# Antibody contacts on a charged face of an Actinoallomurus carrier domain-containing protein

A largely helical surface that mixes arginines with acidic side chains poses a chemical problem: a binder must accommodate both charges while compensating for the water it displaces. Here the surface belonged to a carrier domain-containing protein from Actinoallomurus, and the binder was an antibody Fv. All structures and binding outcomes were computed rather than measured.

Target sequence: MNPVYDLVSERLVSYFGVPADLVRPEATMEDLEIDSLVLAEIAVILEDECGFRVEDAVAGATADMTLGEIAARLDRERLRAQSGKPAESDESGEWRAEPAEHAS

Starting design: VH: QVQLQQSGAELMKPGASVKISCKATGYTFTDYYMAWVKQRPGHGLEWIGEIDPENGNTNYNEKFKGKATFTADTSSNTAYMQLSSLTSEDSAVYYCAREDRKTYALDYWGQGTTLTVSS VL: DIQMTQTTSSLSASLGDRVTISCRASQDIYSGLNWYQQKPDGTVKLLIYYASKLQSGVPSRFSGSGSGTDYSLTISNLEQEDIATYFCQQDIQITGTFGGGTKLEIK

Predicted complex (target, then binder):
């Protein structure tokens, strides 16, 4: 799968208590009983750990999307953040340096 | 009521540059990416790239790096694509299209701008 | 880049027919698949996003299906206004590649 899939899968098991044998690419959000609150918490985790914004991709998620489909959308956001950056982007990740603003 | 109005047809000579505009009305310009798409007869649709008007970030199809340059003017709600070093291969219809940040789909398209490059 | 293939480039059907247009991706695109209609005058509209979601304002005779690498657009009860070219597009990569298009004509 992709790195975002691996991270989200691991957190679903370890942090949210989803049974590991239910976590697979074809399982839907509805199958895993993942609601908007769980998705919002995953978004916070991804932004904290990976430094890219995912709120739009998470807000576009629906109950019939599979875990593989969600992870693909999130990975697209990761790649978009990397591609849009200047070659020397290390010095001013302003939007990544202020994660507390998304904590409602 | 969402509308993307593109600038008119262009007739250009090889080696020149051209700037095509796309004026957005009916929505908040900075809430959506703006994409550009090329259509030549026999080559279908090609995604050229996109710009985020909120911060100016761009992503280009590798095929068009060095050919296309995007800008956006938030004071006039207008996106621009400049094509440089024109050749006959650049003759096409060019569309701007709005990308929904949540669905990634190109939900509204401009009317197209025909570019003809001939000697 | 992911290649999108529409094997049928041109299709003729009668009014009232059910028409299915196919699109195949070179790899799994996880339902990140959109369908667009381009009318003869060049006007382009989004029909279906996310493989099966109907865009607001699009008639319900349009539907999308598929998963993995194989996707379809179905038009039931074909109408005169459906004369157009139909394009699929994957959107799981930043560079969202399009299929070659399927031109639909009415006999």
């Amino acid at each position: 799968m992709n790195p975002v899939y691996d991270l989200v899968s691991e957190r679903l098991v370890s942090y949210f208590g989803v049974p590991a044998d239910l976590v697979r690419p074809e399982a839907t959000m509805e199958d895993l009983e993942i609601d908007s609150l769980v998705l919002a918490e995953i978004a916070v985790i991804l932004e904290d750990e990976c430094g890219f914004r995912v709120e739009d991709a998470v807000a576009g998620a629906t109950a019939d999307m599979t875990l593989g489909e969600i992870a693909a959308r999130l990975d697209r956001e990761r790649l978009r953040a990397q591609s849009g950056k200047p070659a020397e982007s290390d010095e001013s990740g302003e939007w990544r340096a202020e994660p507390a603003e998304h904590a409602s | 009521q969402v509308q993307l109005q593109q600038s008119g047809a262009e007739l250009m000579k090889p080696g020149a540059s051209v700037k095509i505009s796309c004026k957005a009305t009916g929505y908040t310009f900075t809430d959506y990416y703006m994409a550009w798409v090329k259509q030549r007869p026999g080559h279908g649709l090609e995604w050229i790239g996109e710009i985020d008007p909120e911060n100016g970030n761009t992503n280009y199809n590798e095929k068009f790096k060095g050919k296309a340059t995007f800008t956006a003017d938030t004071s006039s709600n207008t996106a621009y694509m400049q094509l440089s070093s024109l050749t006959s291969e650049d003759s096409a219809v060019y569309y701007c299209a709005r990308e929904d940040r949540k669905t990634y789909a190109l939900d509204y398209w401009g009317q197209g701008t025909t570019l003809t490059v001939s000697s | 880049d992911i290649q999108m293939t529409q094997t049928t480039s041109s299709l003729s059907a009668s009014l009232g027919d059910r028409v299915t247009i196919s699109c195949r991706a070179s790899q799994d695109i996880y339902s990140g698949l959109n369908w667009y209609q381009q009318k003869p005058d060049g006007t382009v509209k989004l029909l279906i996003y996310y493989a099966s979601k109907l865009q607001s304002g699009v008639p319900s005779r349009f539907s999308g299906s598929g998963s993995g690498t194989d996707y379809s657009l179905t038009i039931s009860n074909l109408e005169q206004e459906d004369i157009a070219t139909y394009f699929c597009q994957q959107d799981i990569q930043i560079t969202g590649t399009f299929g070659g298009g399927t031109k639909l004509e009415i006999k």

Numbering is sequential along each chain. Binder residues are marked HC (heavy chain) or LC (light chain); unmarked residues belong to the target. Each mutant was made from, and compared with, the running best, which changed only where stated.

## The arginine-bearing helix and the light-chain loops

HC p.Glu99Asp / LC p.Ser31Asn / LC p.Ile94Pro altered, respectively, salt bridges to Arg76 and Arg80, a hydrogen bond to Glu69, and packing against both arginines. For this mutant, the predicted binding verdict was neutral. HC Asp99 bridged only Arg80, LC Asn31 kept the bond, and LC Pro94 met Arg76 and Leu79, apparently an adequate exchange.

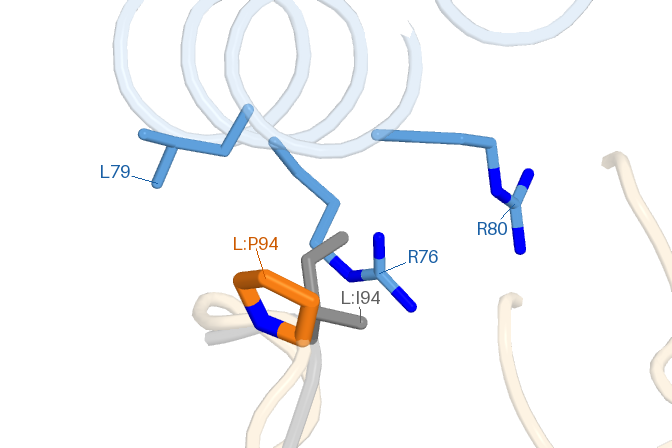
LC p.Ile94Pro, old side chain gray and new orange, with target Arg76, Leu79 and Arg80 in blue. Dashes in these pictures mark polar contacts in a single prediction; the text goes by what most predictions agree on, which may be fewer bonds.

HC p.Asn57Gln / LC p.Tyr30Phe replaced an asparagine against Gly84 and a tyrosine against Met1, Gly68, Glu69 and Ala72. The modelled interaction was essentially unaffected. These contacts survived a shift in pose, suggesting that the tyrosine hydroxyl was dispensable.

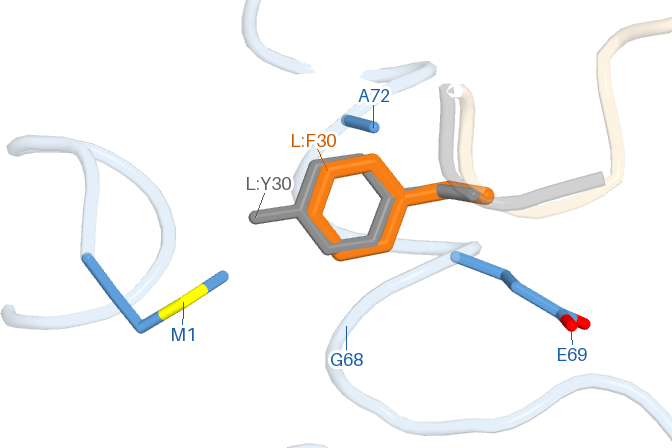
LC p.Tyr30Phe with Met1, Gly68, Glu69 and Ala72.

LC p.Tyr30Pro / LC p.Asp91Thr changed that tyrosine and an aspartate whose backbone hydrogen-bonded to Arg76. Once both were in the sequence, predicted affinity was far lower. The backbone bond persisted, but LC Pro30 reached only Gly68 and Glu69, and LC Tyr50 lost its bond to Glu69. Removing the aromatic ring plausibly contributed.

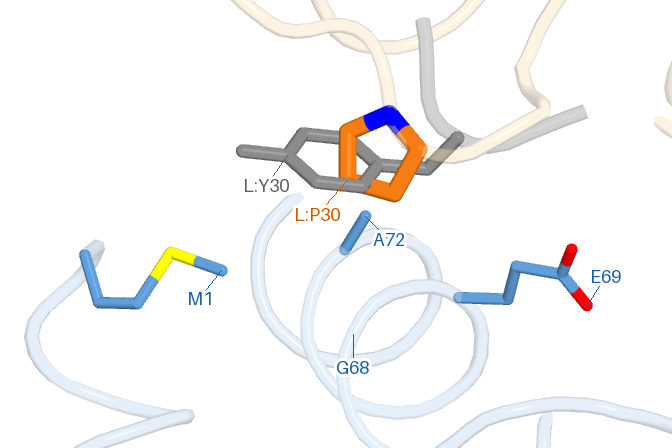
LC p.Tyr30Pro with Met1, Gly68, Glu69 and Ala72.

LC p.Asp91Tyr changed the same Arg76 partner alone. The binder ended up with about the same predicted affinity. The tyrosine added hydrogen bonds to Glu69 and Arg73, while LC Ser31 and LC Tyr50 lost theirs to Glu69, probably cancelling the gain.

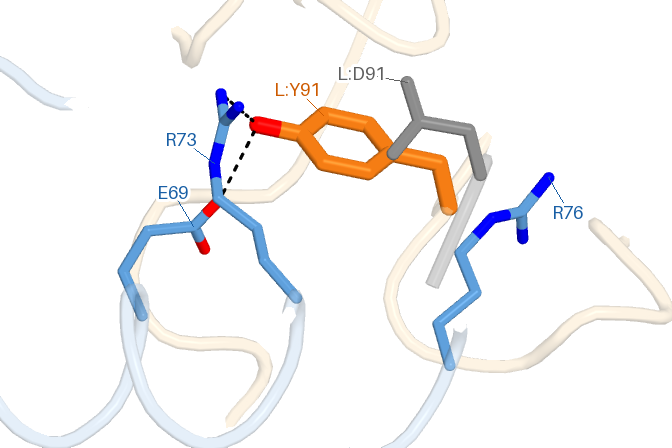
LC p.Asp91Tyr with Glu69, Arg73 and Arg76.

## The rim and the packing along the helix

HC p.Thr58Val / LC p.Ile92His replaced a threonine grazing Ser83 and Gly84 and an isoleucine grazing Arg76. The interface was predicted to be more stable, and this mutant became the running best. HC Val58 only brushed Gly84, LC His92 brushed Ala72 and Arg76, and HC Glu99 lost its Arg76 bridge. These contacts did not explain the gain.

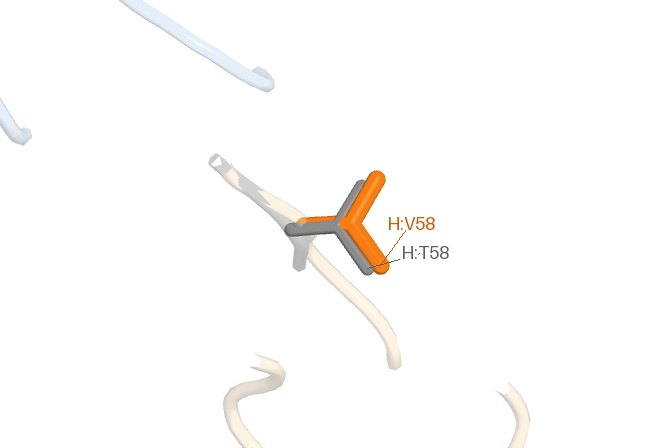
HC p.Thr58Val, with no target residue near enough to draw.

HC p.Tyr33Leu / HC p.Asn59Phe / LC p.Ile94Met altered, respectively, packing against Arg80, a hydrogen bond to Ser83, and packing across Arg76, Leu79 and Arg80. They left a far weaker predicted binder. HC Leu33 still met Arg80, but LC Met94 did not, and HC Phe59 lay against Ser83 without bonding. The pose moved, and several losses may have combined.

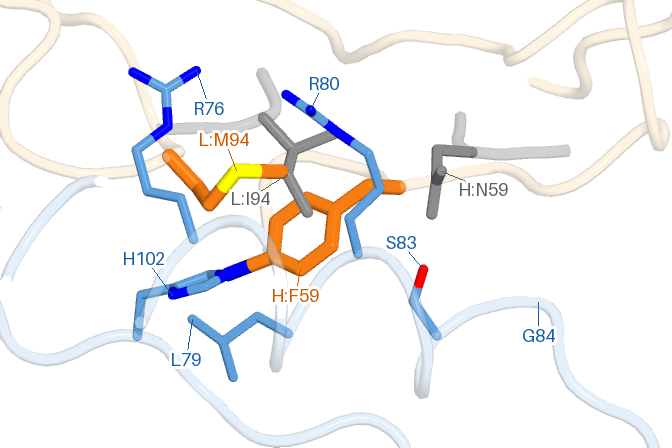
LC p.Ile94Met / HC p.Asn59Phe with Arg76, Leu79, Arg80 and Ser83.

LC p.Ile94Leu changed only the isoleucine spanning Arg76, Leu79 and Arg80. The computed binding verdict was unfavorable. Leucine retained just Arg76, while HC Tyr104 lost its Glu77 packing and its hydrogen bond to the Arg73 backbone. Because the two side chains are isomers, shape probably mattered more than hydrophobicity.

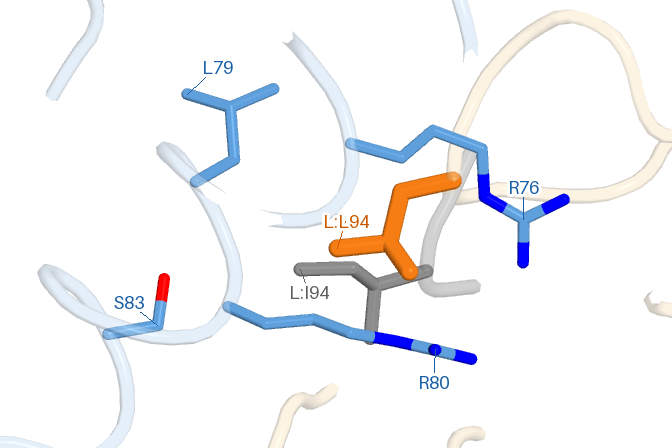
LC p.Ile94Leu with Arg76, Leu79, Arg80 and Ser83.

LC p.Tyr30Arg / LC p.Tyr50Asp / LC p.Asp91Phe replaced the ring against Gly68, Glu69 and Ala72, another contacting Met65, Glu69 and Arg73, and the backbone partner of Arg76. The predicted interaction suffered greatly. LC Arg30 reached only Gly68, LC Asp50 traded the tyrosine's contacts for an Arg73 salt bridge, and LC Phe91 kept the backbone bond. Charge pairing seemingly could not repay the lost packing.

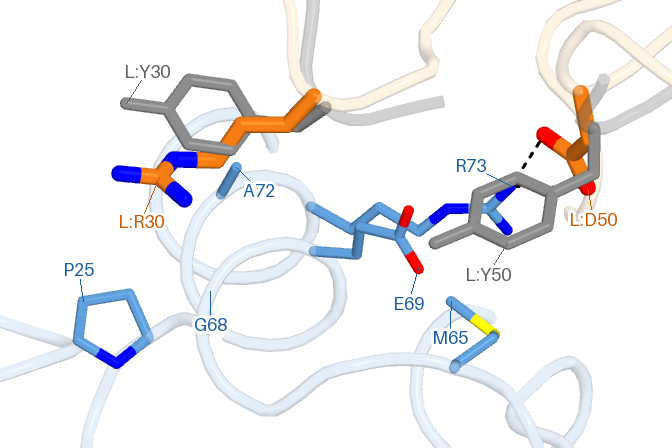
LC p.Tyr30Arg / LC p.Tyr50Asp with Met65, Gly68, Glu69, Ala72 and Arg73.

HC p.Arg101His / LC p.Ile94Tyr changed an arginine against Asp56 and the isoleucine across Arg76, Leu79 and Arg80. With both present, expected affinity was lower. Those contacts remained, and LC Tyr94 added a hydrogen bond to Ser83. The cost may have arisen elsewhere, as HC Tyr104 again lost its Arg73 bond.

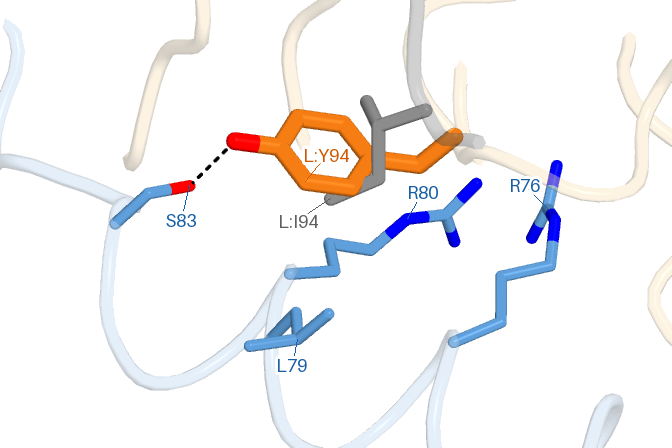
LC p.Ile94Tyr with Arg76, Leu79, Arg80 and Ser83.

HC p.Val58Gln / LC p.Tyr30Arg replaced the valine skimming Gly84 and the ring over Gly68, Glu69 and Ala72. This mutant ended up binding worse in the prediction. HC Gln58 remained peripheral and LC Arg30 missed Ala72, consistent with a preference for an aromatic ring there, though neither substitution was isolated.

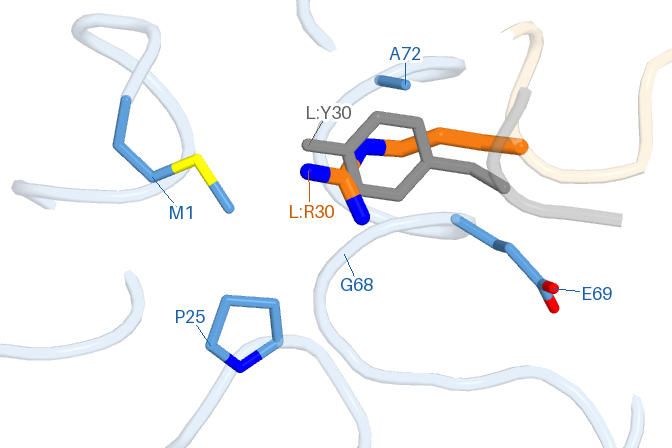
LC p.Tyr30Arg with Gly68, Glu69 and Ala72.

## The heavy-chain loops facing Arg80 and Asp56

HC p.Tyr33Arg replaced the ring resting on Arg80. The modelled interface was more stable, and the substitution was carried forward. In a shifted pose, HC Arg33 still lay against Arg80, close to the positive charges of both Arg76 and Arg80. Arginines can stack despite their like charge, but the contacts did not clearly explain the improvement.

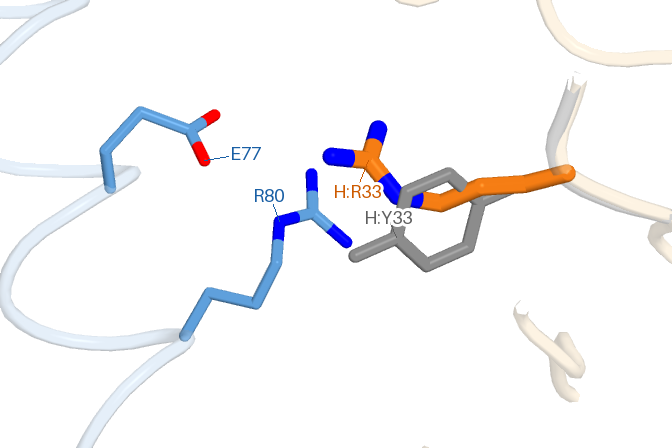
HC p.Tyr33Arg with Glu77 and Arg80, the old binder overlaid on the new pose.

HC p.Arg33Trp / HC p.Asn59Asp / LC p.Ile94Asp altered that Arg80 contact, the Ser83 hydrogen bond, and packing against Arg76 and Arg80. They left a much weaker predicted binder. HC Trp33 still met Arg80, but HC Asp59 scarcely reached Ser83 and LC Asp94 only grazed Arg76. Neither carboxylate formed a salt bridge, so the lost contacts probably went uncompensated.

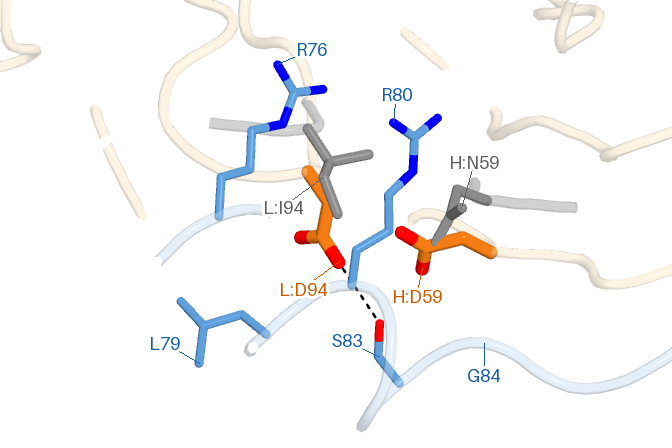
LC p.Ile94Asp / HC p.Asn59Asp with Arg76, Leu79, Arg80 and Ser83.

HC p.Arg33Lys exchanged the arginine against Arg80 for another cation. The predicted binding verdict was unfavorable. Lysine kept that contact, but LC Ile94 lost Arg76. Arginine's flat guanidinium group may have offered something that charge alone did not.

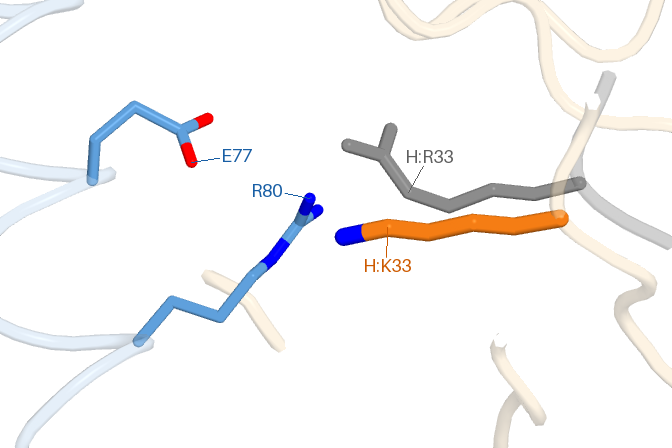
HC p.Arg33Lys with Glu77 and Arg80.

HC p.Arg101Tyr replaced the arginine lying against Asp56. The computed interaction suffered. Tyrosine maintained the contact, and HC Arg33 gained a salt bridge to Asp56 as the pose moved. However, HC Tyr104 lost its bond to the Arg73 backbone, perhaps the greater effect.

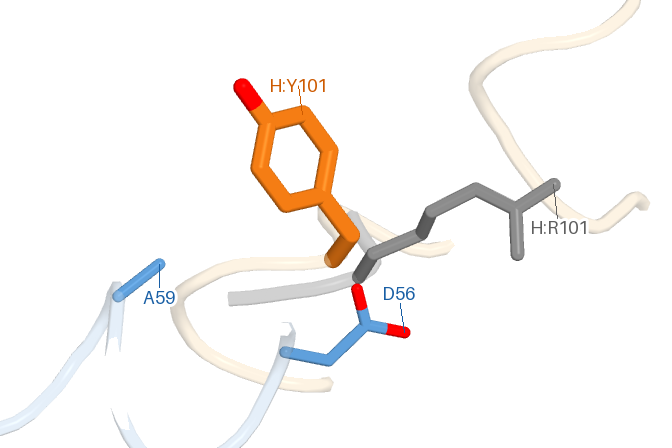
HC p.Arg101Tyr with Asp56 and Ala59.

HC p.Thr103Ile changed a threonine in marginal contact with Arg73. Once it was introduced, predicted affinity was lower. Isoleucine made no closer contact, and neighboring HC Tyr104 lost its Arg73 bond, suggesting an indirect effect on the loop that a restored bridge from HC Glu99 to Arg76 could not offset.

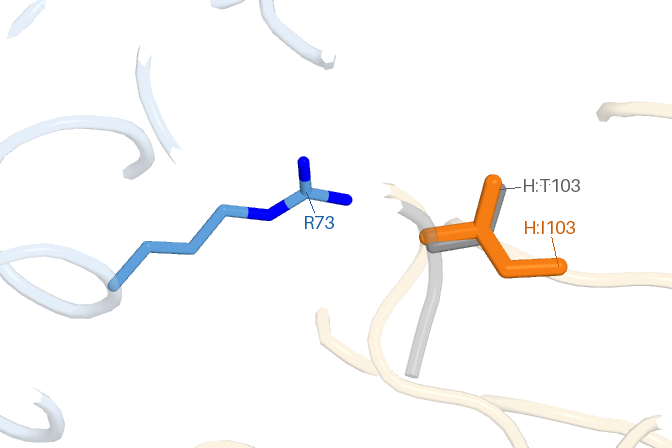
HC p.Thr103Ile with Arg73.

## The flanks near Gly84 and Met65

HC p.Arg33Lys / HC p.Val58Leu / LC p.Tyr50Gln replaced the arginine against Arg80, the valine skirting Ser83 to Lys85, and the ring contacting Met65, Glu69 and Arg73. The mutant was predicted to bind worse. HC Leu58 reached Ala87, but LC Gln50 made only glancing contacts and no Glu69 bond. The lysine, already unfavorable alone, could have accounted for the decline.

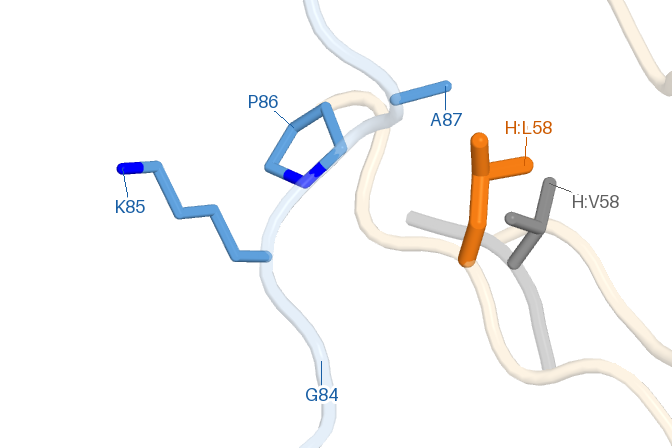
HC p.Val58Leu with Gly84, Lys85, Pro86 and Ala87.

HC p.Val58Ala / LC p.Ile94Leu changed that peripheral valine and the isoleucine against Arg76 and Arg80. The modelled interface was less stable. Leucine contacted both arginines this time, yet HC Tyr104 again lost its Glu77 packing, suggesting a disturbance like that seen with leucine alone.

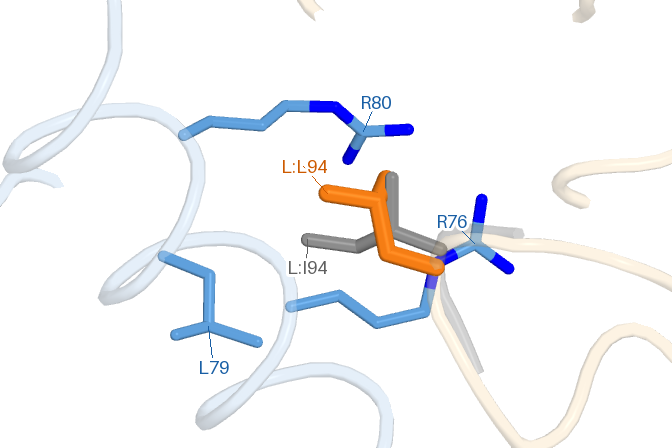
LC p.Ile94Leu with Arg76, Leu79 and Arg80, the old binder overlaid on the new pose.

HC p.Asn57Gln / LC p.Tyr30Phe / LC p.Tyr50His altered, respectively, contacts with Gly84, with Glu69 and Ala72, and with Met65, Glu69 and Arg73. They left a stronger predicted binder and were retained. In a shifted pose, HC Gln57 hydrogen-bonded to Ser83 and the Arg80 backbone, and LC Phe30 added Met1. LC His50 kept Met65 and the Glu69 bond, while LC Lys53 gained a bond to Thr62. The new bonds plausibly helped. The first two substitutions had been neutral in a different background, so the histidine could not be credited alone.

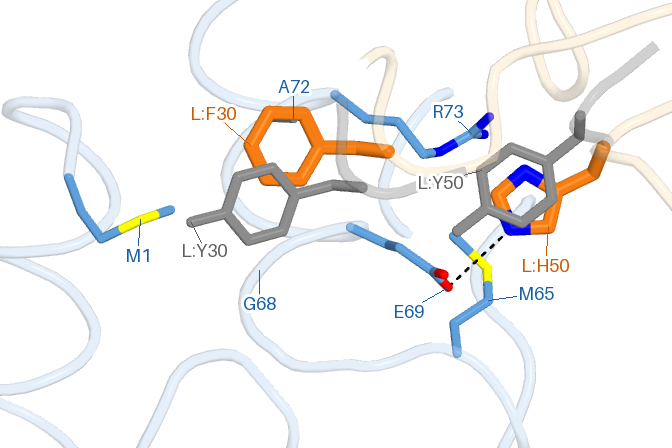
LC p.Tyr50His / LC p.Tyr30Phe with Met1, Met65, Glu69, Ala72 and Arg73.

## The whole interface

That mutant was the overall best, with a confidently modelled interface and far better predicted binding than the start. It carried HC p.Tyr33Arg / HC p.Asn57Gln / HC p.Thr58Val / LC p.Tyr30Phe / LC p.Tyr50His / LC p.Ile92His.

Final design: VH: QVQLQQSGAELMKPGASVKISCKATGYTFTDYRMAWVKQRPGHGLEWIGEIDPENGQVNYNEKFKGKATFTADTSSNTAYMQLSSLTSEDSAVYYCAREDRKTYALDYWGQGTTLTVSS VL: DIQMTQTTSSLSASLGDRVTISCRASQDIFSGLNWYQQKPDGTVKLLIYHASKLQSGVPSRFSGSGSGTDYSLTISNLEQEDIATYFCQQDHQITGTFGGGTKLEIK

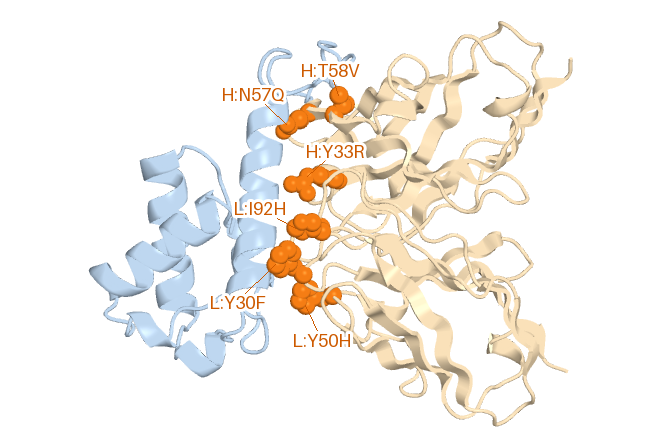
The final complex, target pale blue and binder pale orange, with side chains that differ from the start as orange spheres.

Around Arg80, the predictions favored HC Arg33, which finally also paired with Glu77, alongside salt bridges from HC Glu50 and HC Glu99 and branched hydrophobic packing from LC Ile94. The preferred design used the amides HC Gln57 and HC Asn59 to bond Ser83, and kept the jointly introduced HC Val58 and LC His92 at the rim. Near Glu69, the predictions favored an aromatic ring at LC position 30 and a hydrogen-bonding ring at LC position 50, with LC Lys53 pairing with Asp64.

They disfavored lysine at HC position 33, tyrosine at HC position 101, isoleucine at HC position 103 and leucine at LC position 94. Mutants that traded packing residues for acids also fared poorly, despite the target's arginines. The hydrogen bond from HC Tyr104 to the Arg73 backbone appeared especially worth preserving, since every mutant that lost it was predicted to bind worse.